Target, a MarR family transcriptional regulator: MAKLTTCIDLMDEGIDRVSQIIPTMPAAEARLCRLLLMVGEGIDQELAFKLKPHKLNHSEFLTLMILYSRPDGSSTPGELCEFATQGATNMTRIANALARRGLITRGASAADRRRVVIRITAAGRRFVKEMLPPMFPRIDTMFDNFSATDKRHLDRLLRKLAGNLDRLSEHSHP

Starting binder: SEDEDRERLFFRQLRNFLQDVLALIASLRANPNSGVTEERIRELAEFAAEWAQLIRRLRREFRRAKEQQ

Predicted starting complex, target first:
């Protein structure tokens, strides 16, 4: 019985024990960080279950989604790395996997033949269109007992935390 | 299966917390000016051992539950 709520309860007990030993630990903040990480991984895994029968991981599907969203269905590896938060080596692996399945093509840019252009195919567009609807019910269920007010509060608080993370990033890399 | 994947995530989360505690211990030992006594560091080490035993106990319980359906 591997319930996420059971894991959270165990973590709460563990954090309480550590904070008793080290009273200066920011226990409330540590708890929130763990909650966000655990829930985030839980959400990612639940969505990945819909991709698994199609032998896609989340990064591969995200790459297709980025290409699908662009007006001409194309991008460069550099842009994809940036938007998908992937390193160049891993993006090459992703592009190879998608190309082998006919979901994208790679080619030289007309403007600069040394530049690689990645483009979603018609098969890739159809694949995305078929995969999105199965995900919607699972997303709806995650928020079944959330009111509209709950969702607005969560949105606001997450954006506030993101702003704090942006400030930390600025101090680390000028 | 999805249930097996959920079980793997469950134990990964518990192990990640153990790693955080071990990293805290290492950090405190590397900084003798932390203001944290060796007694408190020993208490953390004992807790880490308890947490590792908890993980092993839960693995056994999950295995037994699957055998009995």
């Amino acid at each position: 019985m591997a319930k996420l709520t059971t894991c959270i309860d165990l973590m709460d007990e563990g954090i309480d024990r550590v904070s008793q030993i080290i009273p200066t630990m920011p226990a409330a903040e540590a708890r929130l960080c763990r909650l966000l990480l655990m829930v985030g991984e839980g959400i990612d895994q639940e969505l990945a279950f819909k991709l698994k029968p199609h032998k896609l991981n989340h990064s591969e599907f995200l790459t297709l989604m980025i290409l699908y969203s662009r007006p001409d269905g194309s991008s460069t590896p550099g842009e994809l790395c940036e938007f998908a938060t992937q390193g160049a080596t891993n993006m090459t692996r992703i592009a190879n996997a998608l190309a082998r399945r006919g979901l994208i093509t790679r080619g030289a840019s007309a403007a600069d033949r040394r530049r690689v252009v990645i483009r979603i195919t018609a098969a890739g567009r159809r694949f995305v269109k078929e995969m999105l609807p199965p995900m919607f019910p699972r997303i709806d269920t995650m928020f079944d007992n959330f009111s509209a007010t709950d969702k607005r509060h969560l949105d606001r608080l997450l954006r506030k935390l993101a702003g704090n993370l942006d400030r930390l990033s600025e101090h680390s890399h000028p | 299966s999805e249930d097996e994947d959920r079980e793997r995530l469950f134990f990964r989360q518990l192990r990640n917390f153990l790693q955080d505690v071990l990293a805290l211990i290492a950090s405190l030992r590397a900084n003798p000016n932390s203001g944290v006594t060796e007694e408190r560091i020993r208490e953390l080490a004992e807790f880490a051992a308890e947490w590792a035993q908890l993980i092993r106990r839960l693995r056994r319980e999950f295995r037994r539950a699957k055998e009995q359906q």

All structures and binding outcomes here are computed predictions, with no experimental measurements behind them.

## Mutant 1: Glu43Gln

Glu43, in the binder's second helix, lay against target Ile21. Owing to Glu43Gln, the predicted complex strengthened, and this mutant became the reference. Gln43 kept that contact, while binder Gln13 gained a hydrogen bond to the backbone of target Met38 and left Cys7. A neutral amide may suit the nonpolar Ile21 better than a charge does.

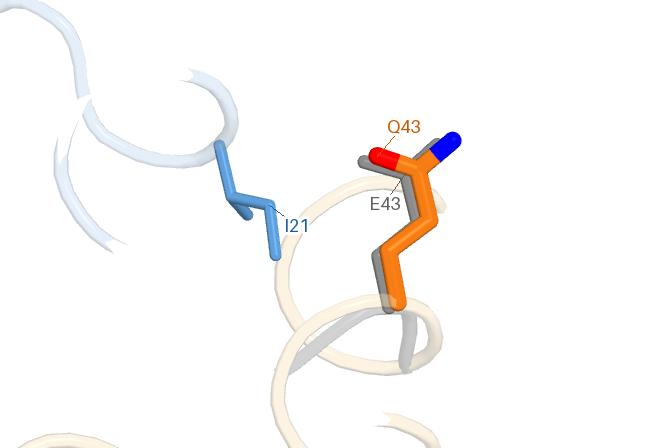
Glu43Gln beside Ile21, with the old side chain gray, the new one orange and target residues blue. In every panel, a dashed line is a polar contact in that particular model; a bond that most other predictions lack is treated as absent in the text.

## Mutant 2: Asp5Ala, Gln13His, Asn16Arg

In the binder's first helix, Asp5 had a salt bridge to target Lys52, a backbone hydrogen bond with Gln45 and contact with Phe49. Gln13 hydrogen-bonded to target Glu41 and the Met38 backbone, and Asn16 grazed Arg34. This set was predicted to underperform the reference. Ala5 retained only Phe49, His13 rested on Cys7, Met38 and Glu41, and Arg16 paired with Glu41. The lost polar contacts may have outweighed the new salt bridge.

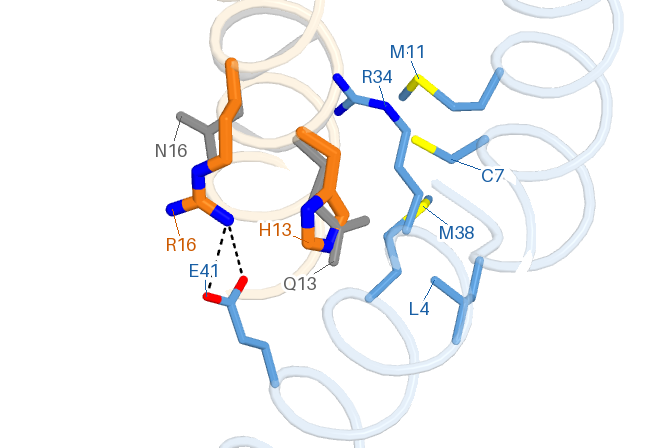
Gln13His and Asn16Arg near target Cys7, Arg34, Met38 and Glu41.

## Mutant 3: Arg6Gln, Gln13Asn, Phe62Lys

Binder Arg6 paired with target Glu46 and lay on Phe49, close to the like-charged Arg138. Gln13 bonded to Met38 and Glu41, and Phe62 covered Met1 and Ala2. With these edits, the binder's modelled hold loosened greatly. Gln6 and Lys62 only brushed the target, and Asn13 touched Cys7 and Met38 without hydrogen bonds. Weakening three sites at once probably explained the large drop.

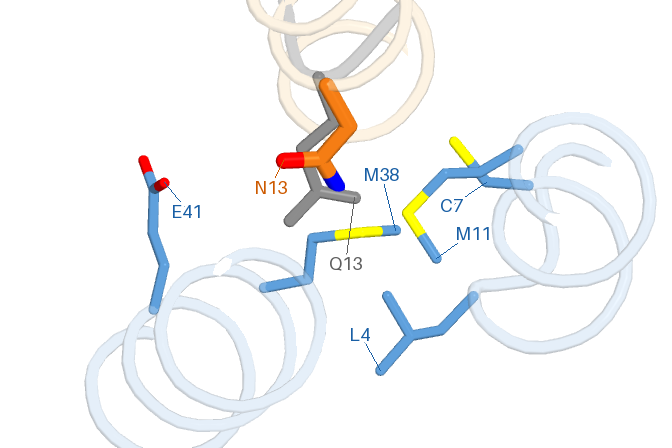
Gln13Asn near target Cys7, Met38 and Glu41.

## Mutant 4: Asp5Ala, Val36Ile, Arg40Gln

Binder Asp5 contacted target Gln45, Phe49 and Lys52, the loop residue Val36 touched Ile22, and second-helix Arg40 lay on Ile21 and Pro23. Against the reference, these edits were predicted to make a poorer binder. Ile36 stayed on Ile22, and Gln40 hydrogen-bonded to the Ile21 backbone, but Ala5 again kept only Phe49. Asp5Ala, shared with mutant 2, was a plausible cause, though never tested alone.

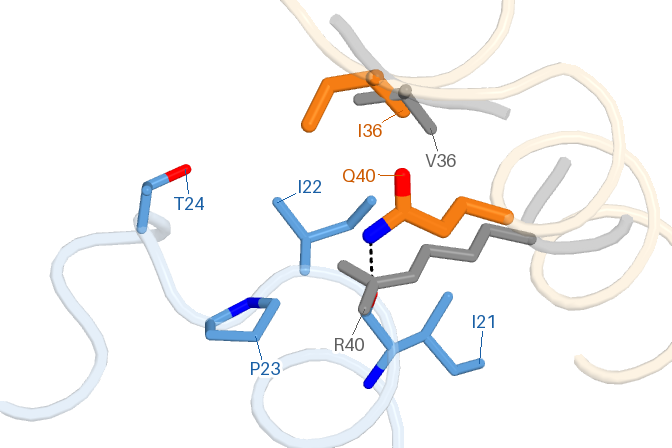
Arg40Gln and Val36Ile beside target Ile21, Ile22 and Pro23.

## Mutant 5: Arg8Glu, Gln13His, Glu38Pro

Binder Arg8 and Glu38 had no lasting target contacts, while Gln13 bonded to target Met38 and Glu41. Predicted affinity stood above that of the reference, which this mutant replaced. His13 packed against Cys7, Met38 and Glu41, and Glu8 and Pro38 stayed clear of the target. The ring may fit this site well, or proline may steady the start of the second helix. Since His13 also appeared in the weaker mutant 2, the credit remained unassigned.

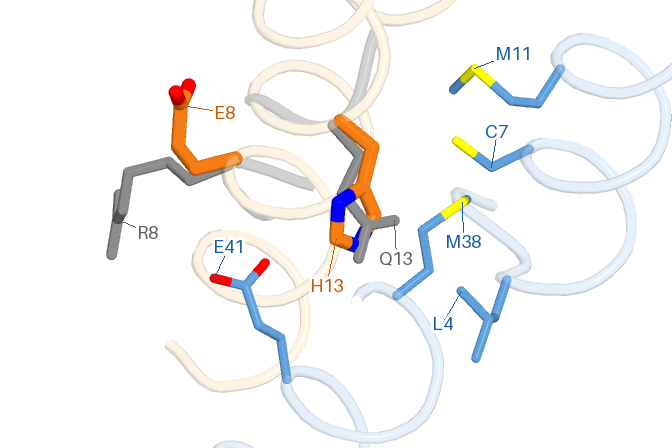
Gln13His and Arg8Glu, shown with target Cys7, Met38 and Glu41.

## Mutant 6: Arg12Lys, Leu14Phe, Leu58Ile

Binder Leu14 sat on target Cys7 and Leu10, while Arg12 and Leu58 grazed Glu41 and Leu10, respectively. Owing to these edits, the computed complex weakened. Lys12 formed a salt bridge with Glu41, Phe14 additionally reached Met11, and Ile58 still skimmed Leu10. However, binder Phe10 lost Thr6 and Trp51 lost Leu10, suggesting that the larger ring crowded its neighbors.

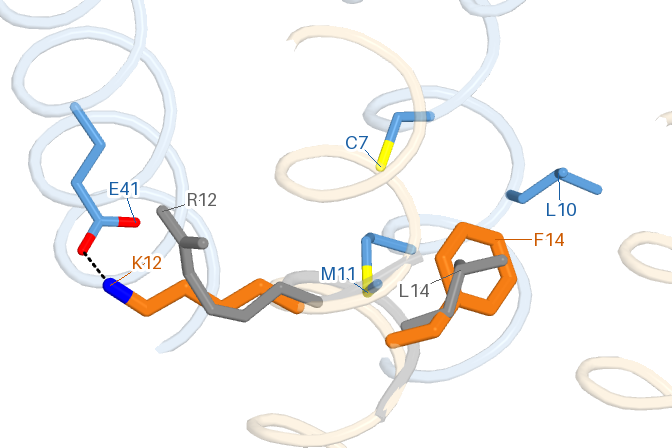
Leu14Phe and Arg12Lys near target Cys7, Leu10, Met11 and Glu41.

## Mutant 7: Glu2Asn, Leu28Met, Glu50Tyr

Binder Glu2 lay on target Phe49, Leu28 brushed Ile22, and Glu50 formed a salt bridge with Arg17. This set roughly matched the reference in the prediction and was not kept. Asn2 added a hydrogen bond to Lys52, Met28 settled against Ile22, and Tyr50 rested on Arg17. These exchanges were apparently minor or offset one another.

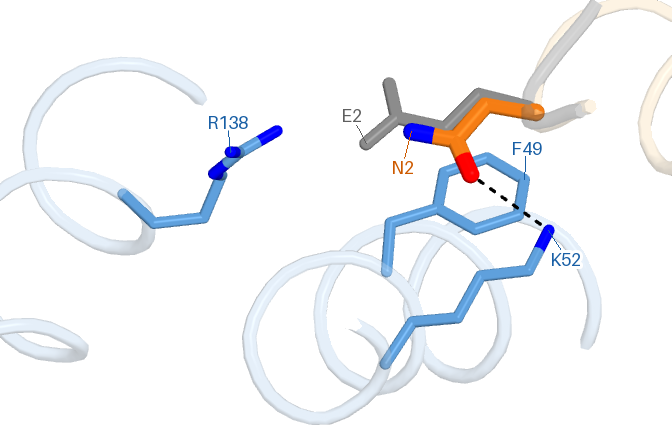
Glu2Asn near target Phe49, Lys52 and Arg138.

## Mutant 8: Arg40Lys

Binder Arg40 lay across target Ile21 and Pro23. With Arg40Lys, the predicted hold was essentially unchanged, and the reference stayed. Lys40 touched only Ile21, so the Pro23 contact seemed to contribute little.

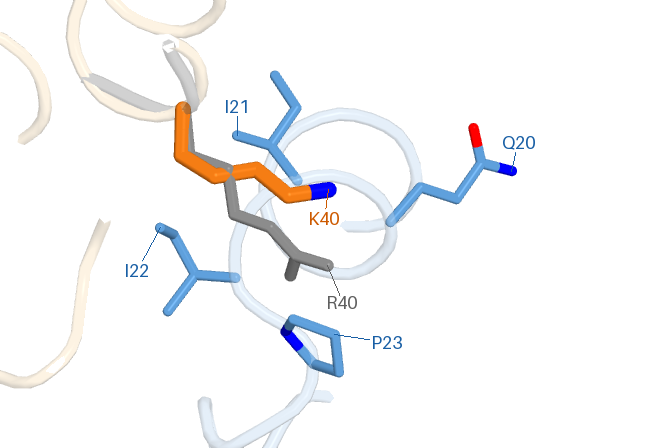
Arg40Lys beside target Ile21 and Pro23.

## Mutant 9: Leu44Arg

Leu44, in the binder's second helix, nestled against target Val18, Ile21 and Ile22. Against the reference, Leu44Arg was predicted to make a far poorer binder. The mutant could not be placed reliably on the target, so its contacts were unknown. Burying a charge among three nonpolar side chains was probably too costly.

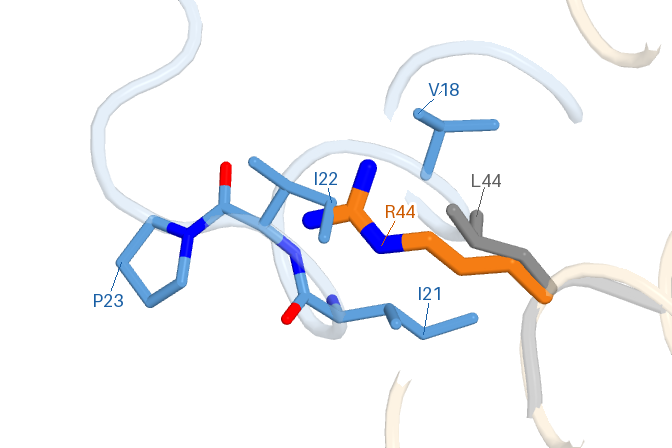
Leu44Arg overlaid on the reference pose, near target Val18, Ile21 and Ile22.

## Mutant 10: Phe47Ile

Binder Phe47 covered target Gly14, Arg17 and Val18. Computed affinity after Phe47Ile fell below that of the reference. Ile47 kept Arg17 and Val18 and reached Ile21, but lost Gly14. Glycine leaves a shallow hollow on a helix, which a flat ring likely fills better than a shorter, branched side chain.

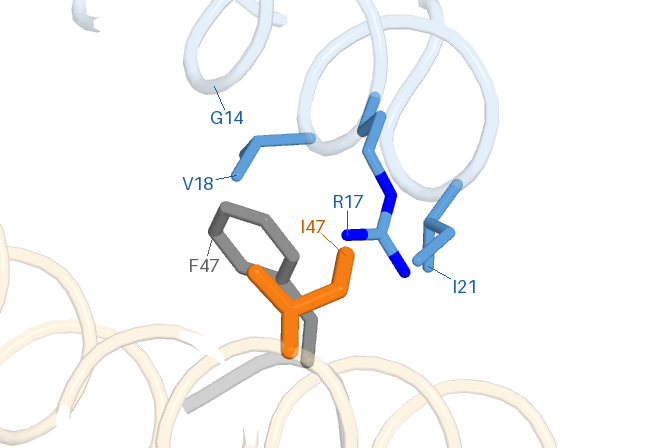
Phe47Ile against target Gly14, Arg17, Val18 and Ile21.

## Mutant 11: Leu44Lys

Binder Leu44 occupied the patch formed by target Val18, Ile21 and Ile22. Owing to Leu44Lys, the predicted complex weakened sharply. As with arginine, no dependable binding pose emerged. Lysine's hydrocarbon stem apparently could not make up for the charge at its tip.

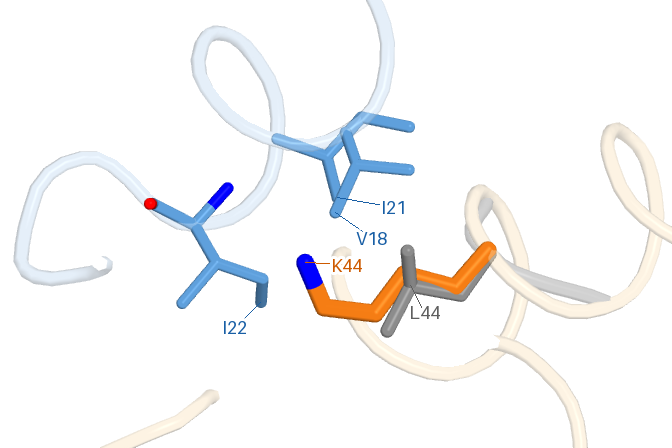
Leu44Lys overlaid on the reference pose, near target Val18, Ile21 and Ile22.

## Mutant 12: Glu50Tyr

Binder Glu50 paired with target Arg17. On its own, Glu50Tyr was predicted to roughly match the reference and was not retained. This time Tyr50 made no persistent target contact. Together with mutant 7, this suggested that the salt bridge was dispensable, perhaps because water competes for such surface charges.

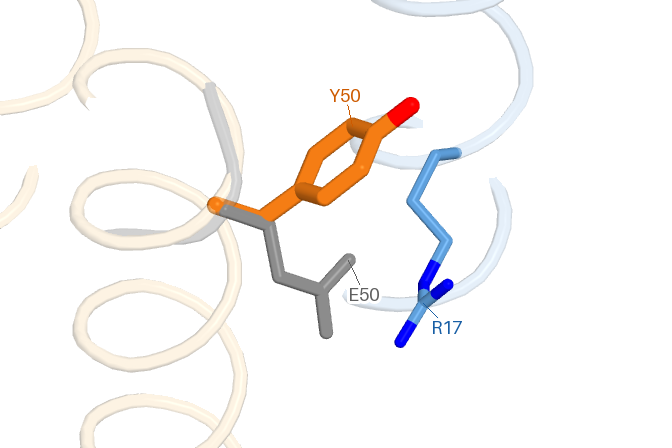
Glu50Tyr near target Arg17.

## Mutant 13: Ala23Asp, Arg40Gln, Arg60Glu

Binder Ala23 and Arg60 had no stable target contacts, while Arg40 touched Ile21 and Pro23. With these edits, the modelled hold tightened, giving a new reference. Gln40 hydrogen-bonded to the Ile21 backbone and packed against Ile21 and Ile22. Asp23 and Glu60 stayed off the interface, and binder Asp5 lost its salt bridge to Lys52. The new bond may have helped, but it also formed in the weaker mutant 4, and the binder's more negative charge could have mattered too.

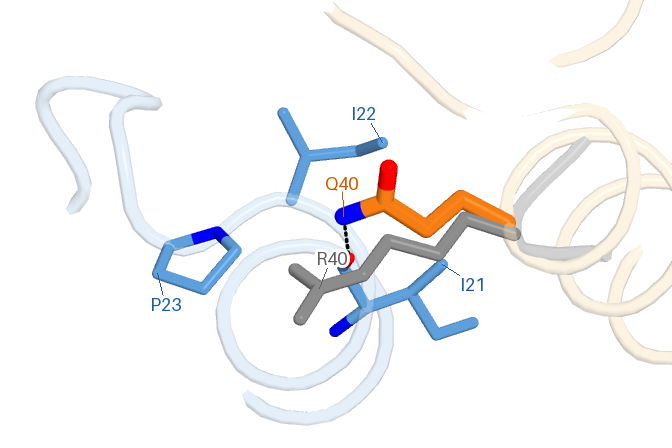
Arg40Gln beside target Ile21, Ile22 and Pro23.

## Mutant 14: Arg6Gln, Glu7Trp, Leu9Thr

Binder Arg6 engaged target Glu46 and Phe49, Glu7 touched Ala2, and Leu9 lay on Glu41 and Gln45. Against the reference, this set was predicted to make a poorer binder. Trp7 reached Met1 as well as Ala2, and Thr9 traded its packing for a hydrogen bond to Gln45. Gln6 made only glancing contacts, as in mutant 3. Losing the Arg6 salt bridge and the packing at positions 6 and 9 probably outweighed the gains, including a restored Asp5–Lys52 pair.

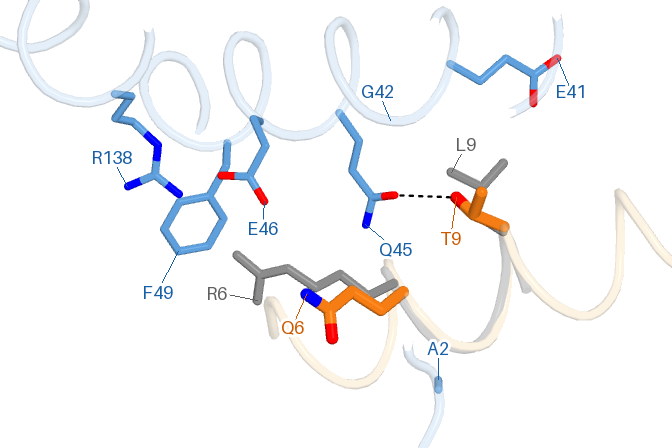
Arg6Gln and Leu9Thr near target Glu41, Gln45, Glu46 and Phe49.

## Mutant 15: Glu7Gln, Phe10Tyr, Lys66Asp

Binder Glu7 touched target Ala2, Phe10 sat on Ala2, Thr6 and Cys7, and Lys66 had no regular partner. Predicted affinity stood about level with that of the reference, which was retained. Gln7 and Tyr10 hydrogen-bonded to the backbones of Met1 and Leu4, respectively, while Asp66 stayed free. Binder His13, Leu14 and Phe62 each lost a contact, so the packing near the target's N-terminus seemed rearranged without net gain.

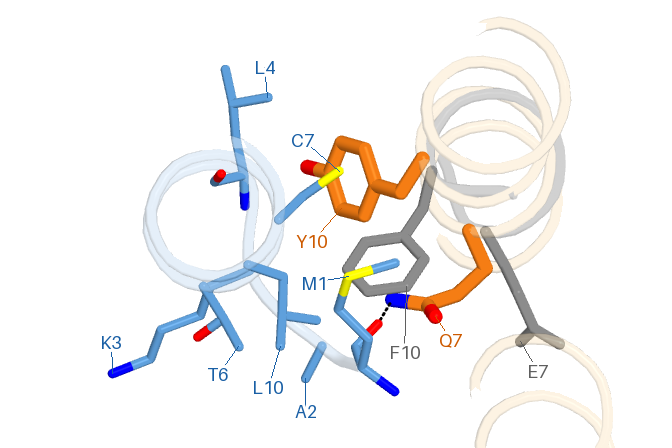
Phe10Tyr and Glu7Gln near target Met1, Ala2, Leu4 and Cys7.

## The final design

Mutant 13 was the best overall, with a confidently modelled interface and far better predicted binding than the start. It carried Arg8Glu, Gln13His, Ala23Asp, Glu38Pro, Arg40Gln, Glu43Gln and Arg60Glu.

Final binder: SEDEDREELFFRHLRNFLQDVLDLIASLRANPNSGVTPEQIRQLAEFAAEWAQLIRRLREEFRRAKEQQ

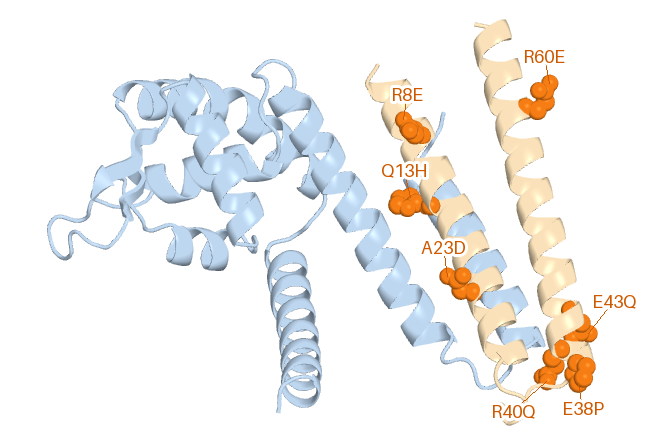
The final complex, with the target pale blue, the binder pale orange and side chains changed from the start as orange spheres.

## What the predictions favor

The clearest preferences were a nonpolar binder Leu44 on target Val18, Ile21 and Ile22, and an aromatic Phe47 over Gly14. Binder Phe10, Leu14, Phe17 and Trp51 extended this hydrophobic face along target Cys7 to Ile15, although Phe17 and Trp51 were never varied. Beside target Ile21, the predictions favored neutral Gln43 and, less certainly, Gln40.

Grouped edits tentatively supported keeping binder Asp5 near target Gln45, Arg6 against Glu46 and Phe49, Leu9 on Glu41 and Gln45, and Phe62 on Ala2. They also allowed His13 against Met38. Binder position 50 tolerated losing its salt bridge. The predictions argued most strongly against a positive charge at binder position 44, plainly against isoleucine at 47, and tentatively against extra bulk at 14.